Client: My starting design is an antibody Fv against a Flavobacterium sp. secretion system C-terminal sorting domain-containing protein. How does it sit?

Starting design: VH: QVQLQQPGAELVRPGASVKLSCKASGYTFDDTIINWFKQRPDQGLEWIGRIIVIFDIVHYNQKFKDKAILTVDRSSSTAYMQLSSLTSEDSAVYYCTRTPIGGPNALKYEYWGQGTSVTVSS VL: DVVMTQTPLSLPVSLGDQASISCRSSQTIDDSNGNTYLHWYLQKPGQSPKLLIYKVSNRASGVPDRFSGSGSGTDFTLKISRVEAEDLGVYFCSQSFTSVFTFGGGTKLEIK

Target: MDGISYYPNPVKEELHLTWNLVANKLVKSIYLHDLNGRVLKTYSNLEHTSSYKISFFDYPQGTYLVVVQYNTNEQKTIKIVKK

A model of the two together, with the target as the first chain:
Amino acid sequence: MDGISYYPNPVKEELHLTWNLVANKLVKSIYLHDLNGRVLKTYSNLEHTSSYKISFFDYPQGTYLVVVQYNTNEQKTIKIVKK
Amino acid sequence: QVQLQQPGAELVRPGASVKLSCKASGYTFDDTIINWFKQRPDQGLEWIGRIIVIFDIVHYNQKFKDKAILTVDRSSSTAYMQLSSLTSEDSAVYYCTRTPIGGPNALKYEYWGQGTSVTVSS
Amino acid sequence: DVVMTQTPLSLPVSLGDQASISCRSSQTIDDSNGNTYLHWYLQKPGQSPKLLIYKVSNRASGVPDRFSGSGSGTDFTLKISRVEAEDLGVYFCSQSFTSVFTFGGGTKLEIK
């Protein structure tokens, strides 16, 4: 139910996220944030997906927050370290 | 309803420390960021710092790095700010605020405590 | 730190007047995605600040449409089309683009 798998962490190039499709709780959007709360990138229209790849190639080393928003308006936050 | 409860006033002596509380209700505390602000009479608001509750990640305004310590107690849904080595310059109203960690409402500071008035007097 | 300069410091008005408050930032506060992190708050006497406008021009929930925000680059404006008694207080602009959040010095809107 909160089963978002992600790897690798730390990430060098690509972060892979996977989850189960559950009819009443779908991933709607993913937001990439810095630690100041700014949105670096938004990934939308994910309701029919069970995975997504996020490129970290162009981001500096540091800590980032990946916020997964469900269609229920619930959110789950993942801490990602870029190396 | 999201609410942030702060004590109304604290009277403290110079050189002492005080620990200000900010008790949250009405929302999941872990999925929030708590910011702290200082407001002196005739002066504007100053940002002291923030704590990302679930990861215990603290980011300070450099001006307050040696003055303030931000902590949380997740079991009581309470954020704390400890101010040390108090002087008259620390007499102010201190606010806590709550925002979501991210998403479309990030950095939208709608939820403020009522503030704690700290008076430092000899 | 980004310096936020508000003018005027005091703005005396009669009820029903238009009011205009300026805020200038010492650098741009835009990200590469087109977001501008400029916000406006109203603080009434004895109360905590209340968010009015976020990201330049978006009204917060429950804020009347007589409040409007505009601007770009480093120059921003809050306008009140017809001032009401409930609008009196101190207005602050702020930026949240940089790691250190900063505020303008405030503008007191008061009866002339």

Consultant: Nothing here has been made or tested; structures and outcomes alike are computed. Numbering is sequential along each chain. Heavy-chain Phe55 lies against target strand residues Leu65, Thr77, Ile78 and Lys79, while CDR-H3 reaches Tyr31, His33, Gln75 and Thr77. Along a target loop, heavy-chain Arg50 and Ile57 engage Leu35 and Asn36, and light-chain Tyr37 and Phe97 meet Arg38.

Client: True or false: heavy-chain Ile101Leu/light-chain Tyr37Phe loosens predicted binding.

Consultant: False; predicted binding is tighter, and this becomes the working design. In CDR-H3, Ile101 touches target Thr77, whereas Leu101 rests on His33 and Leu65 and makes a backbone hydrogen bond to Gln75. Heavy-chain Gly102 switches its backbone bond from Gln75 to His33. In CDR-L1, Phe37 still meets target Arg38. Leucine may fit better, but the step doesn't separate the mutations.

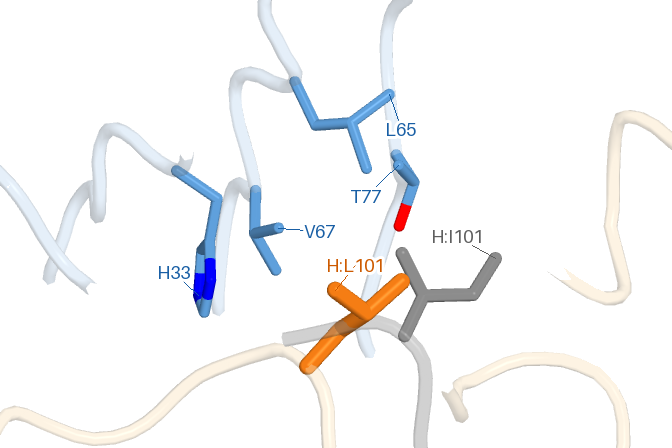
Heavy-chain Ile101Leu, old side chain gray and new orange, with target His33, Leu65, Val67 and Thr77 in blue. In every panel, a dashed line is a polar contact in that particular model; the text follows the consensus of the predictions, so the two can differ.

Client: Is heavy-chain Gly103Arg beneficial, detrimental or neutral?

Consultant: Beneficial, as predicted, and it carries forward. This CDR-H3 glycine only grazes target Tyr31 and Val39. Arginine hydrogen-bonds to Gln75, which may outweigh light-chain Phe101 losing contact with target Asn36.

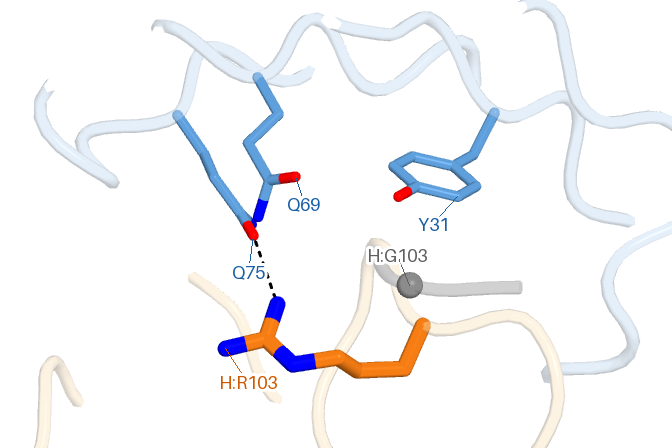
Heavy-chain Gly103Arg with target Tyr31, Gln69 and Gln75.

Client: Would heavy-chain Gly102Gln outcompete the working design?

Consultant: No, it is predicted to lose badly. Gly102 bonds through the backbone to target His33, while the variant has no reliable pose. I infer that a side chain crowds this close approach or disfavors the loop's shape.

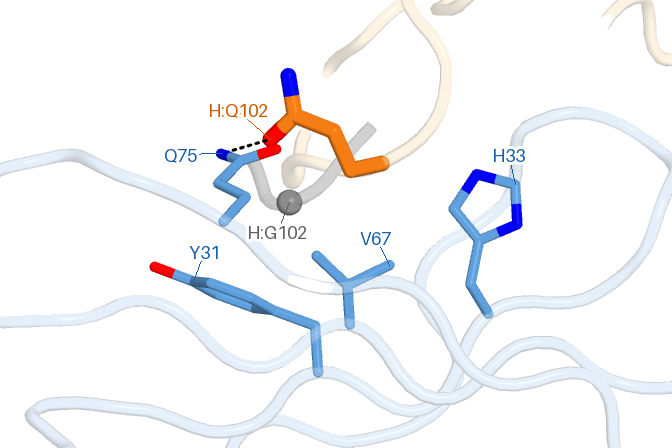
Heavy-chain Gly102Gln with target Tyr31, His33, Val67 and Gln75.

Client: True or false: light-chain Asp31Glu/Ser96Glu weakens modelled binding.

Consultant: True, it is modelled as weaker. Asp31 in CDR-L1 has no stable contact, and Ser96 in CDR-L3 skims target Arg38. Glu31 forms a salt bridge with that arginine, and Glu96 adds packing and a backbone bond. However, heavy-chain Arg103 loses its bond to target Gln75, so the charge pairing may come at a cost elsewhere.

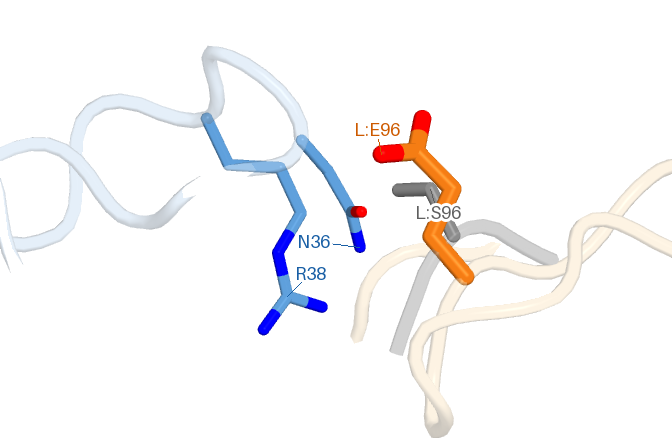
Light-chain Ser96Glu with target Asn36 and Arg38, the old binder overlaid on the new pose.

Client: Which label fits heavy-chain Arg50Leu/Ile57Phe: beneficial, detrimental or neutral?

Consultant: Strongly detrimental, by prediction. In CDR-H2, Leu50 still touches target Asn36 but cannot supply arginine's hydrogen bond, and Phe57 meets Leu35 as isoleucine does. Heavy-chain Leu101 also loses its backbone bond to target Gln75. The missing bonds may explain the drop, though neither mutation is isolated.

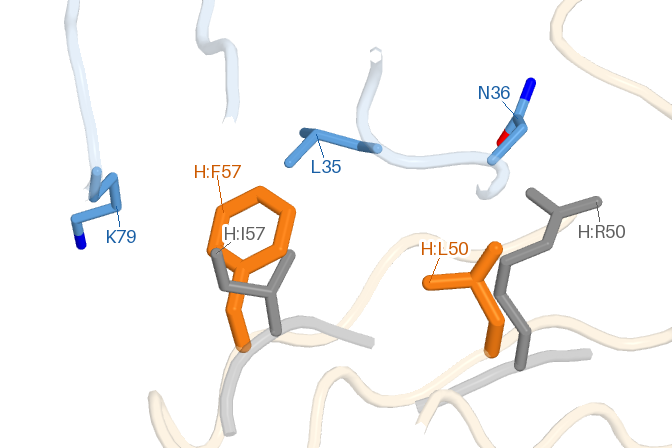
Heavy-chain Arg50Leu/Ile57Phe with target Leu35, Asn36 and Lys79.

Client: Would heavy-chain His59Tyr/Leu101Phe beat the working design?

Consultant: No, expect it to lose by a wide margin. Phe101 keeps leucine's contacts and adds target Val67 and Thr77. But Tyr59 in CDR-H2 gives up histidine's contact with target Leu35, and heavy-chain Arg103 loses its Gln75 bond. Touching more surface need not mean fitting better.

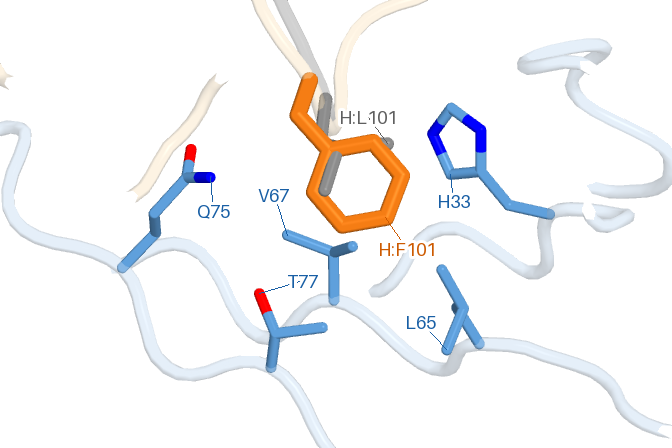
Heavy-chain Leu101Phe with target His33, Leu65, Val67, Gln75 and Thr77.

Client: True or false: heavy-chain Gly102Leu/Pro104Leu lowers predicted affinity.

Consultant: True, predicted affinity falls sharply. Gly102 bonds to target His33 and Pro104 leans on Tyr31, but the variant cannot be placed with confidence. That fits a need for glycine at 102, although replacing proline may contribute.

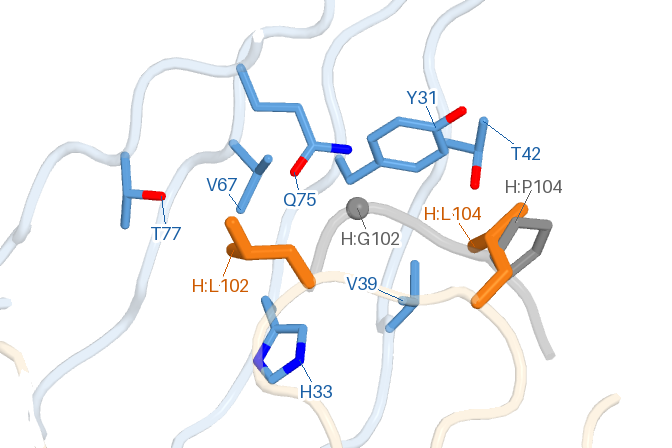
Heavy-chain Gly102Leu/Pro104Leu with target residues including Tyr31, His33, Val39 and Gln75.

Client: How would you label heavy-chain Leu101Gly/light-chain Phe37Asn?

Consultant: Severely detrimental in the predictions. The step removes the leucine lying on target His33 and Leu65 and the ring against Arg38. No dependable pose emerges, so blaming lost packing is an inference.

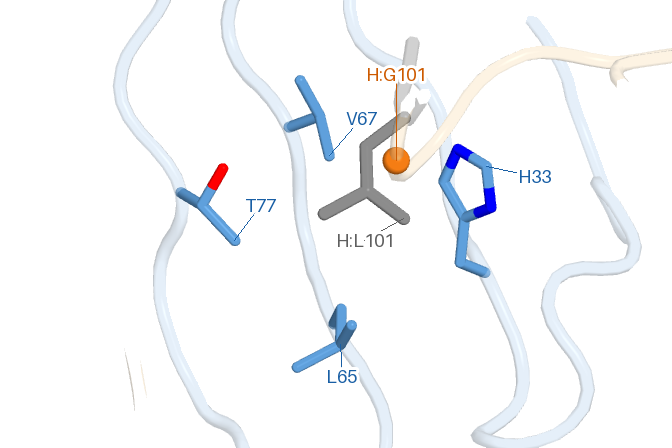
Heavy-chain Leu101Gly with target His33, Leu65, Val67 and Thr77, the variant overlaid on the earlier pose.

Client: Would heavy-chain Ile33Leu outcompete the working design?

Consultant: Plausibly not; they are modelled as evenly matched, so isoleucine stays. Either side chain at this CDR-H1 position only brushes target Asn36 and Gly37. Light-chain Ser96 gains a backbone bond to target Arg38, without evident benefit.

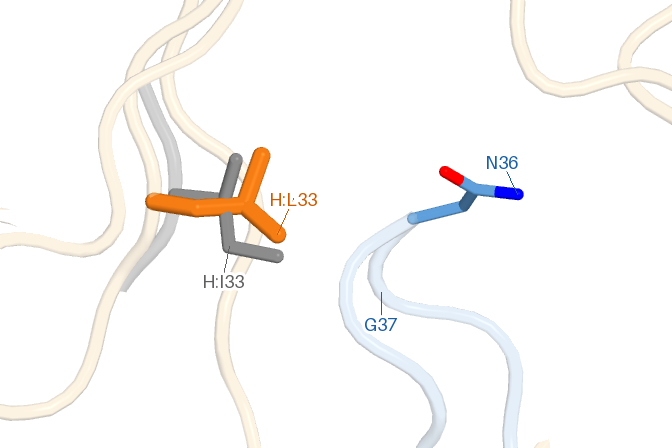
Heavy-chain Ile33Leu with target Asn36 and Gly37.

Client: True or false: heavy-chain Arg50Leu/Gly102Ser is expected to bind less tightly.

Consultant: True, expected binding is far weaker. The original residues hydrogen-bond to target Asn36 and His33, respectively, and the variant's placement is uncertain. Even serine may be too much at 102, but Arg50Leu could also account for this.

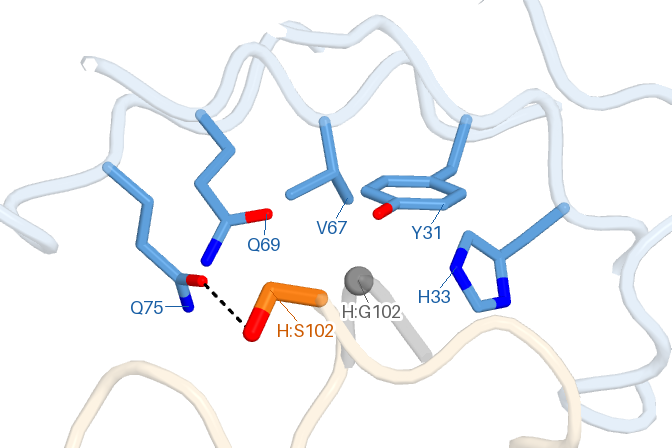
Heavy-chain Gly102Ser with target Tyr31, His33, Val67, Gln69 and Gln75.

Client: Beneficial, detrimental or neutral: heavy-chain Ile33Met/light-chain Ser99Asn?

Consultant: Neutral, as computed, so neither is kept. Both positions go from glancing to closer contact: Met33 rests on target Asn36 and Gly37, and Asn99 in CDR-L3 hydrogen-bonds to Asn36. Heavy-chain His59 and Leu101 lose packing against target Leu35 and His33, respectively, perhaps cancelling the gains.

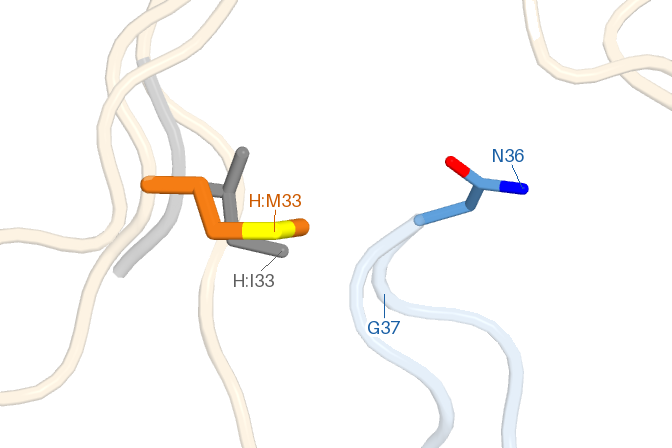
Heavy-chain Ile33Met with target Asn36 and Gly37.

Client: Would heavy-chain Gly102Phe/Arg103Phe win against the working design?

Consultant: No, it is predicted to fall far behind. Bulky rings replace the residues bonding to target His33 and Gln75, and no trustworthy pose results. Crowding and the loss of arginine's polar tip are both plausible causes.

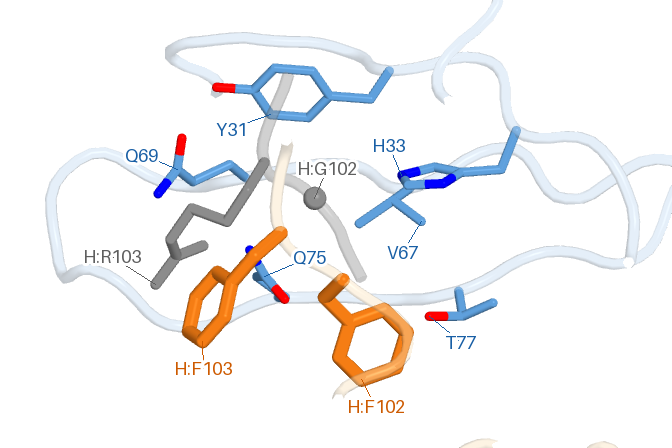
Heavy-chain Gly102Phe/Arg103Phe with target residues including Tyr31, His33, Gln69 and Gln75.

Client: True or false: heavy-chain Gly102Pro/light-chain Phe37Tyr reduces computed affinity.

Consultant: True, computed affinity drops greatly, and the new contacts are uncertain. Tyr37 restores a ring that meets target Arg38 in the starting design, so I suspect proline more. It restricts the backbone and lacks an amide hydrogen, which could disrupt the bond glycine makes to target His33.

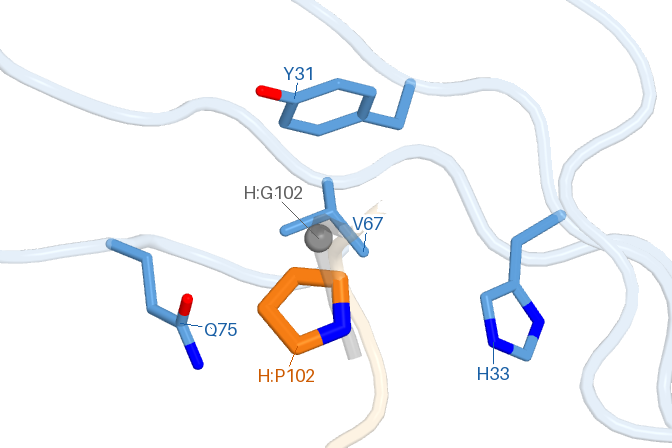
Heavy-chain Gly102Pro with target Tyr31, His33, Val67 and Gln75.

Client: Choose a label for heavy-chain Arg50Tyr/Phe55Asp.

Consultant: Detrimental, with a large predicted loss. Arg50 bonds to target Asn36, and Phe55 in CDR-H2 covers the Leu65 patch; the variant has no convincing pose. A short, charged aspartate probably suits that patch poorly, though either mutation could be responsible.

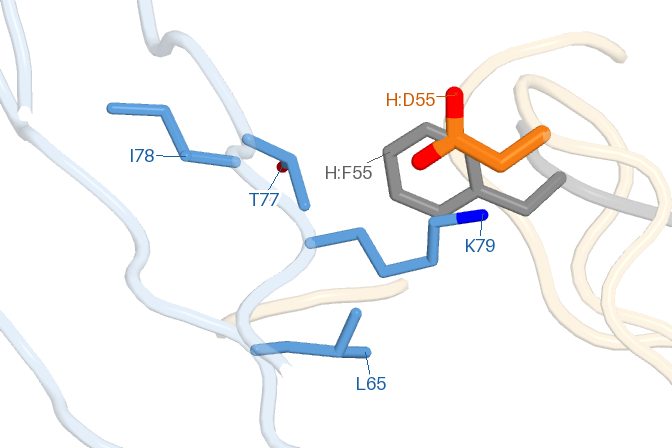
Heavy-chain Phe55Asp with target Leu65, Thr77, Ile78 and Lys79.

Client: Would light-chain Phe97Met outcompete the working design?

Consultant: Plausibly not; predicted binding is about equal, and phenylalanine stays. In the working design, this CDR-L3 ring only skims target Asn36 and Arg38. Methionine lies against Arg38 and makes a backbone bond to it, so the contacts don't explain the tie.

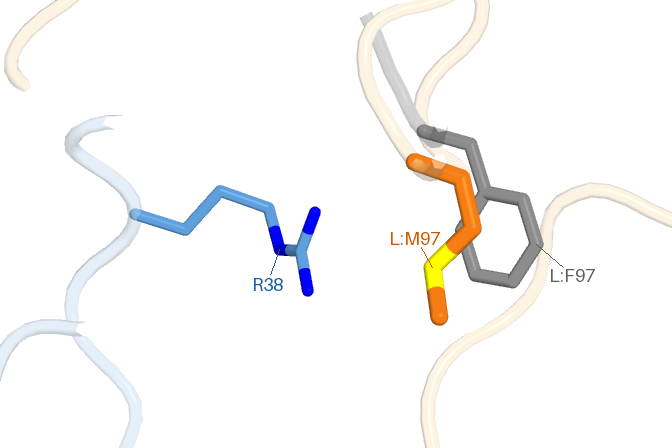
Light-chain Phe97Met with target Arg38.

Client: True or false: heavy-chain Phe55Thr weakens predicted binding.

Consultant: True, it is predicted to be much weaker. Phenylalanine spans target Leu65, Thr77, Ile78 and Lys79, whereas threonine scarcely reaches Leu65. Heavy-chain Ile57 picks up target Lys79, apparently without compensating. As a lone mutation, this suggests the ring's broad coverage matters.

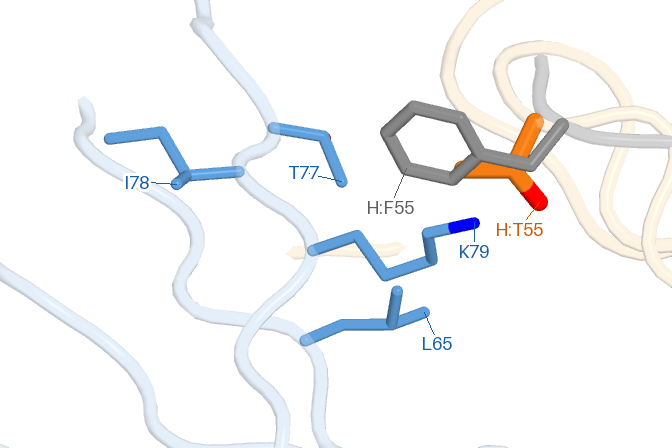
Heavy-chain Phe55Thr with target Leu65, Thr77, Ile78 and Lys79.

Client: Is heavy-chain His59Arg/Pro104Val beneficial, detrimental or neutral?

Consultant: Beneficial in the predictions, and both are kept. Arg59 touches target Leu35 less than histidine does, and Val104 meets Tyr31 as proline does. These contacts neither explain the gain nor show which mutation supplies it.

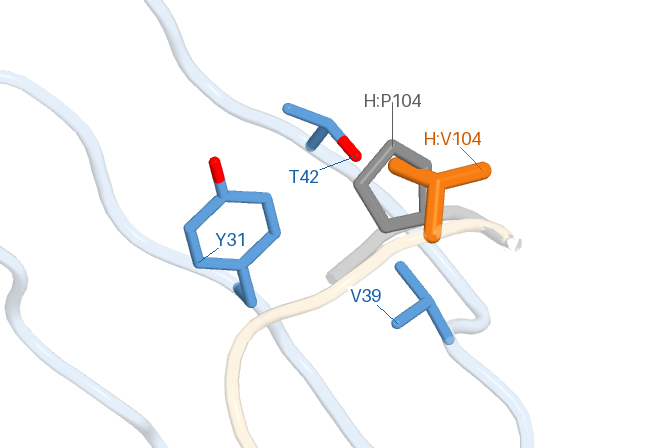
Heavy-chain Pro104Val with target Tyr31, Val39 and Thr42.

Client: Which design is best overall?

Consultant: The one carrying heavy-chain His59Arg/Ile101Leu/Gly103Arg/Pro104Val and light-chain Tyr37Phe. Its predicted binding is far better than the starting design's, and its interface is confidently modelled.

Its sequence: VH: QVQLQQPGAELVRPGASVKLSCKASGYTFDDTIINWFKQRPDQGLEWIGRIIVIFDIVRYNQKFKDKAILTVDRSSSTAYMQLSSLTSEDSAVYYCTRTPLGRVNALKYEYWGQGTSVTVSS VL: DVVMTQTPLSLPVSLGDQASISCRSSQTIDDSNGNTFLHWYLQKPGQSPKLLIYKVSNRASGVPDRFSGSGSGTDFTLKISRVEAEDLGVYFCSQSFTSVFTFGGGTKLEIK

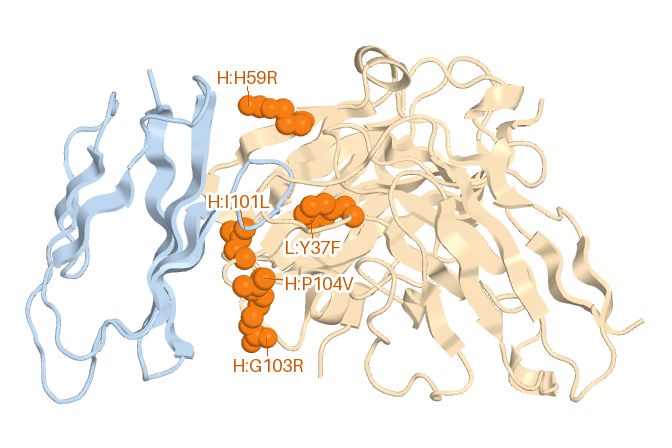
The final complex, target pale blue and binder pale orange, with side chains that differ from the start as orange spheres.

Client: What does this target want from a binder?

Consultant: On the heavy chain, the predictions favor a broad hydrophobic ring at 55 over the target's Leu65 patch, leucine at 101 against His33 and Leu65, and glycine at 102 for the backbone bond to His33. Arginine is preferred to glycine at 103, although its bond to target Gln75 is not among the final design's clear contacts. Paired steps also support heavy-chain Arg50 bonding to target Asn36, a compact nonpolar residue at heavy-chain 104 against Tyr31, and a ring at light-chain 37 against Arg38.

They argue against replacing heavy-chain Gly102, making heavy-chain Phe55 small or polar, and trading existing hydrogen bonds for extra packing or a salt bridge.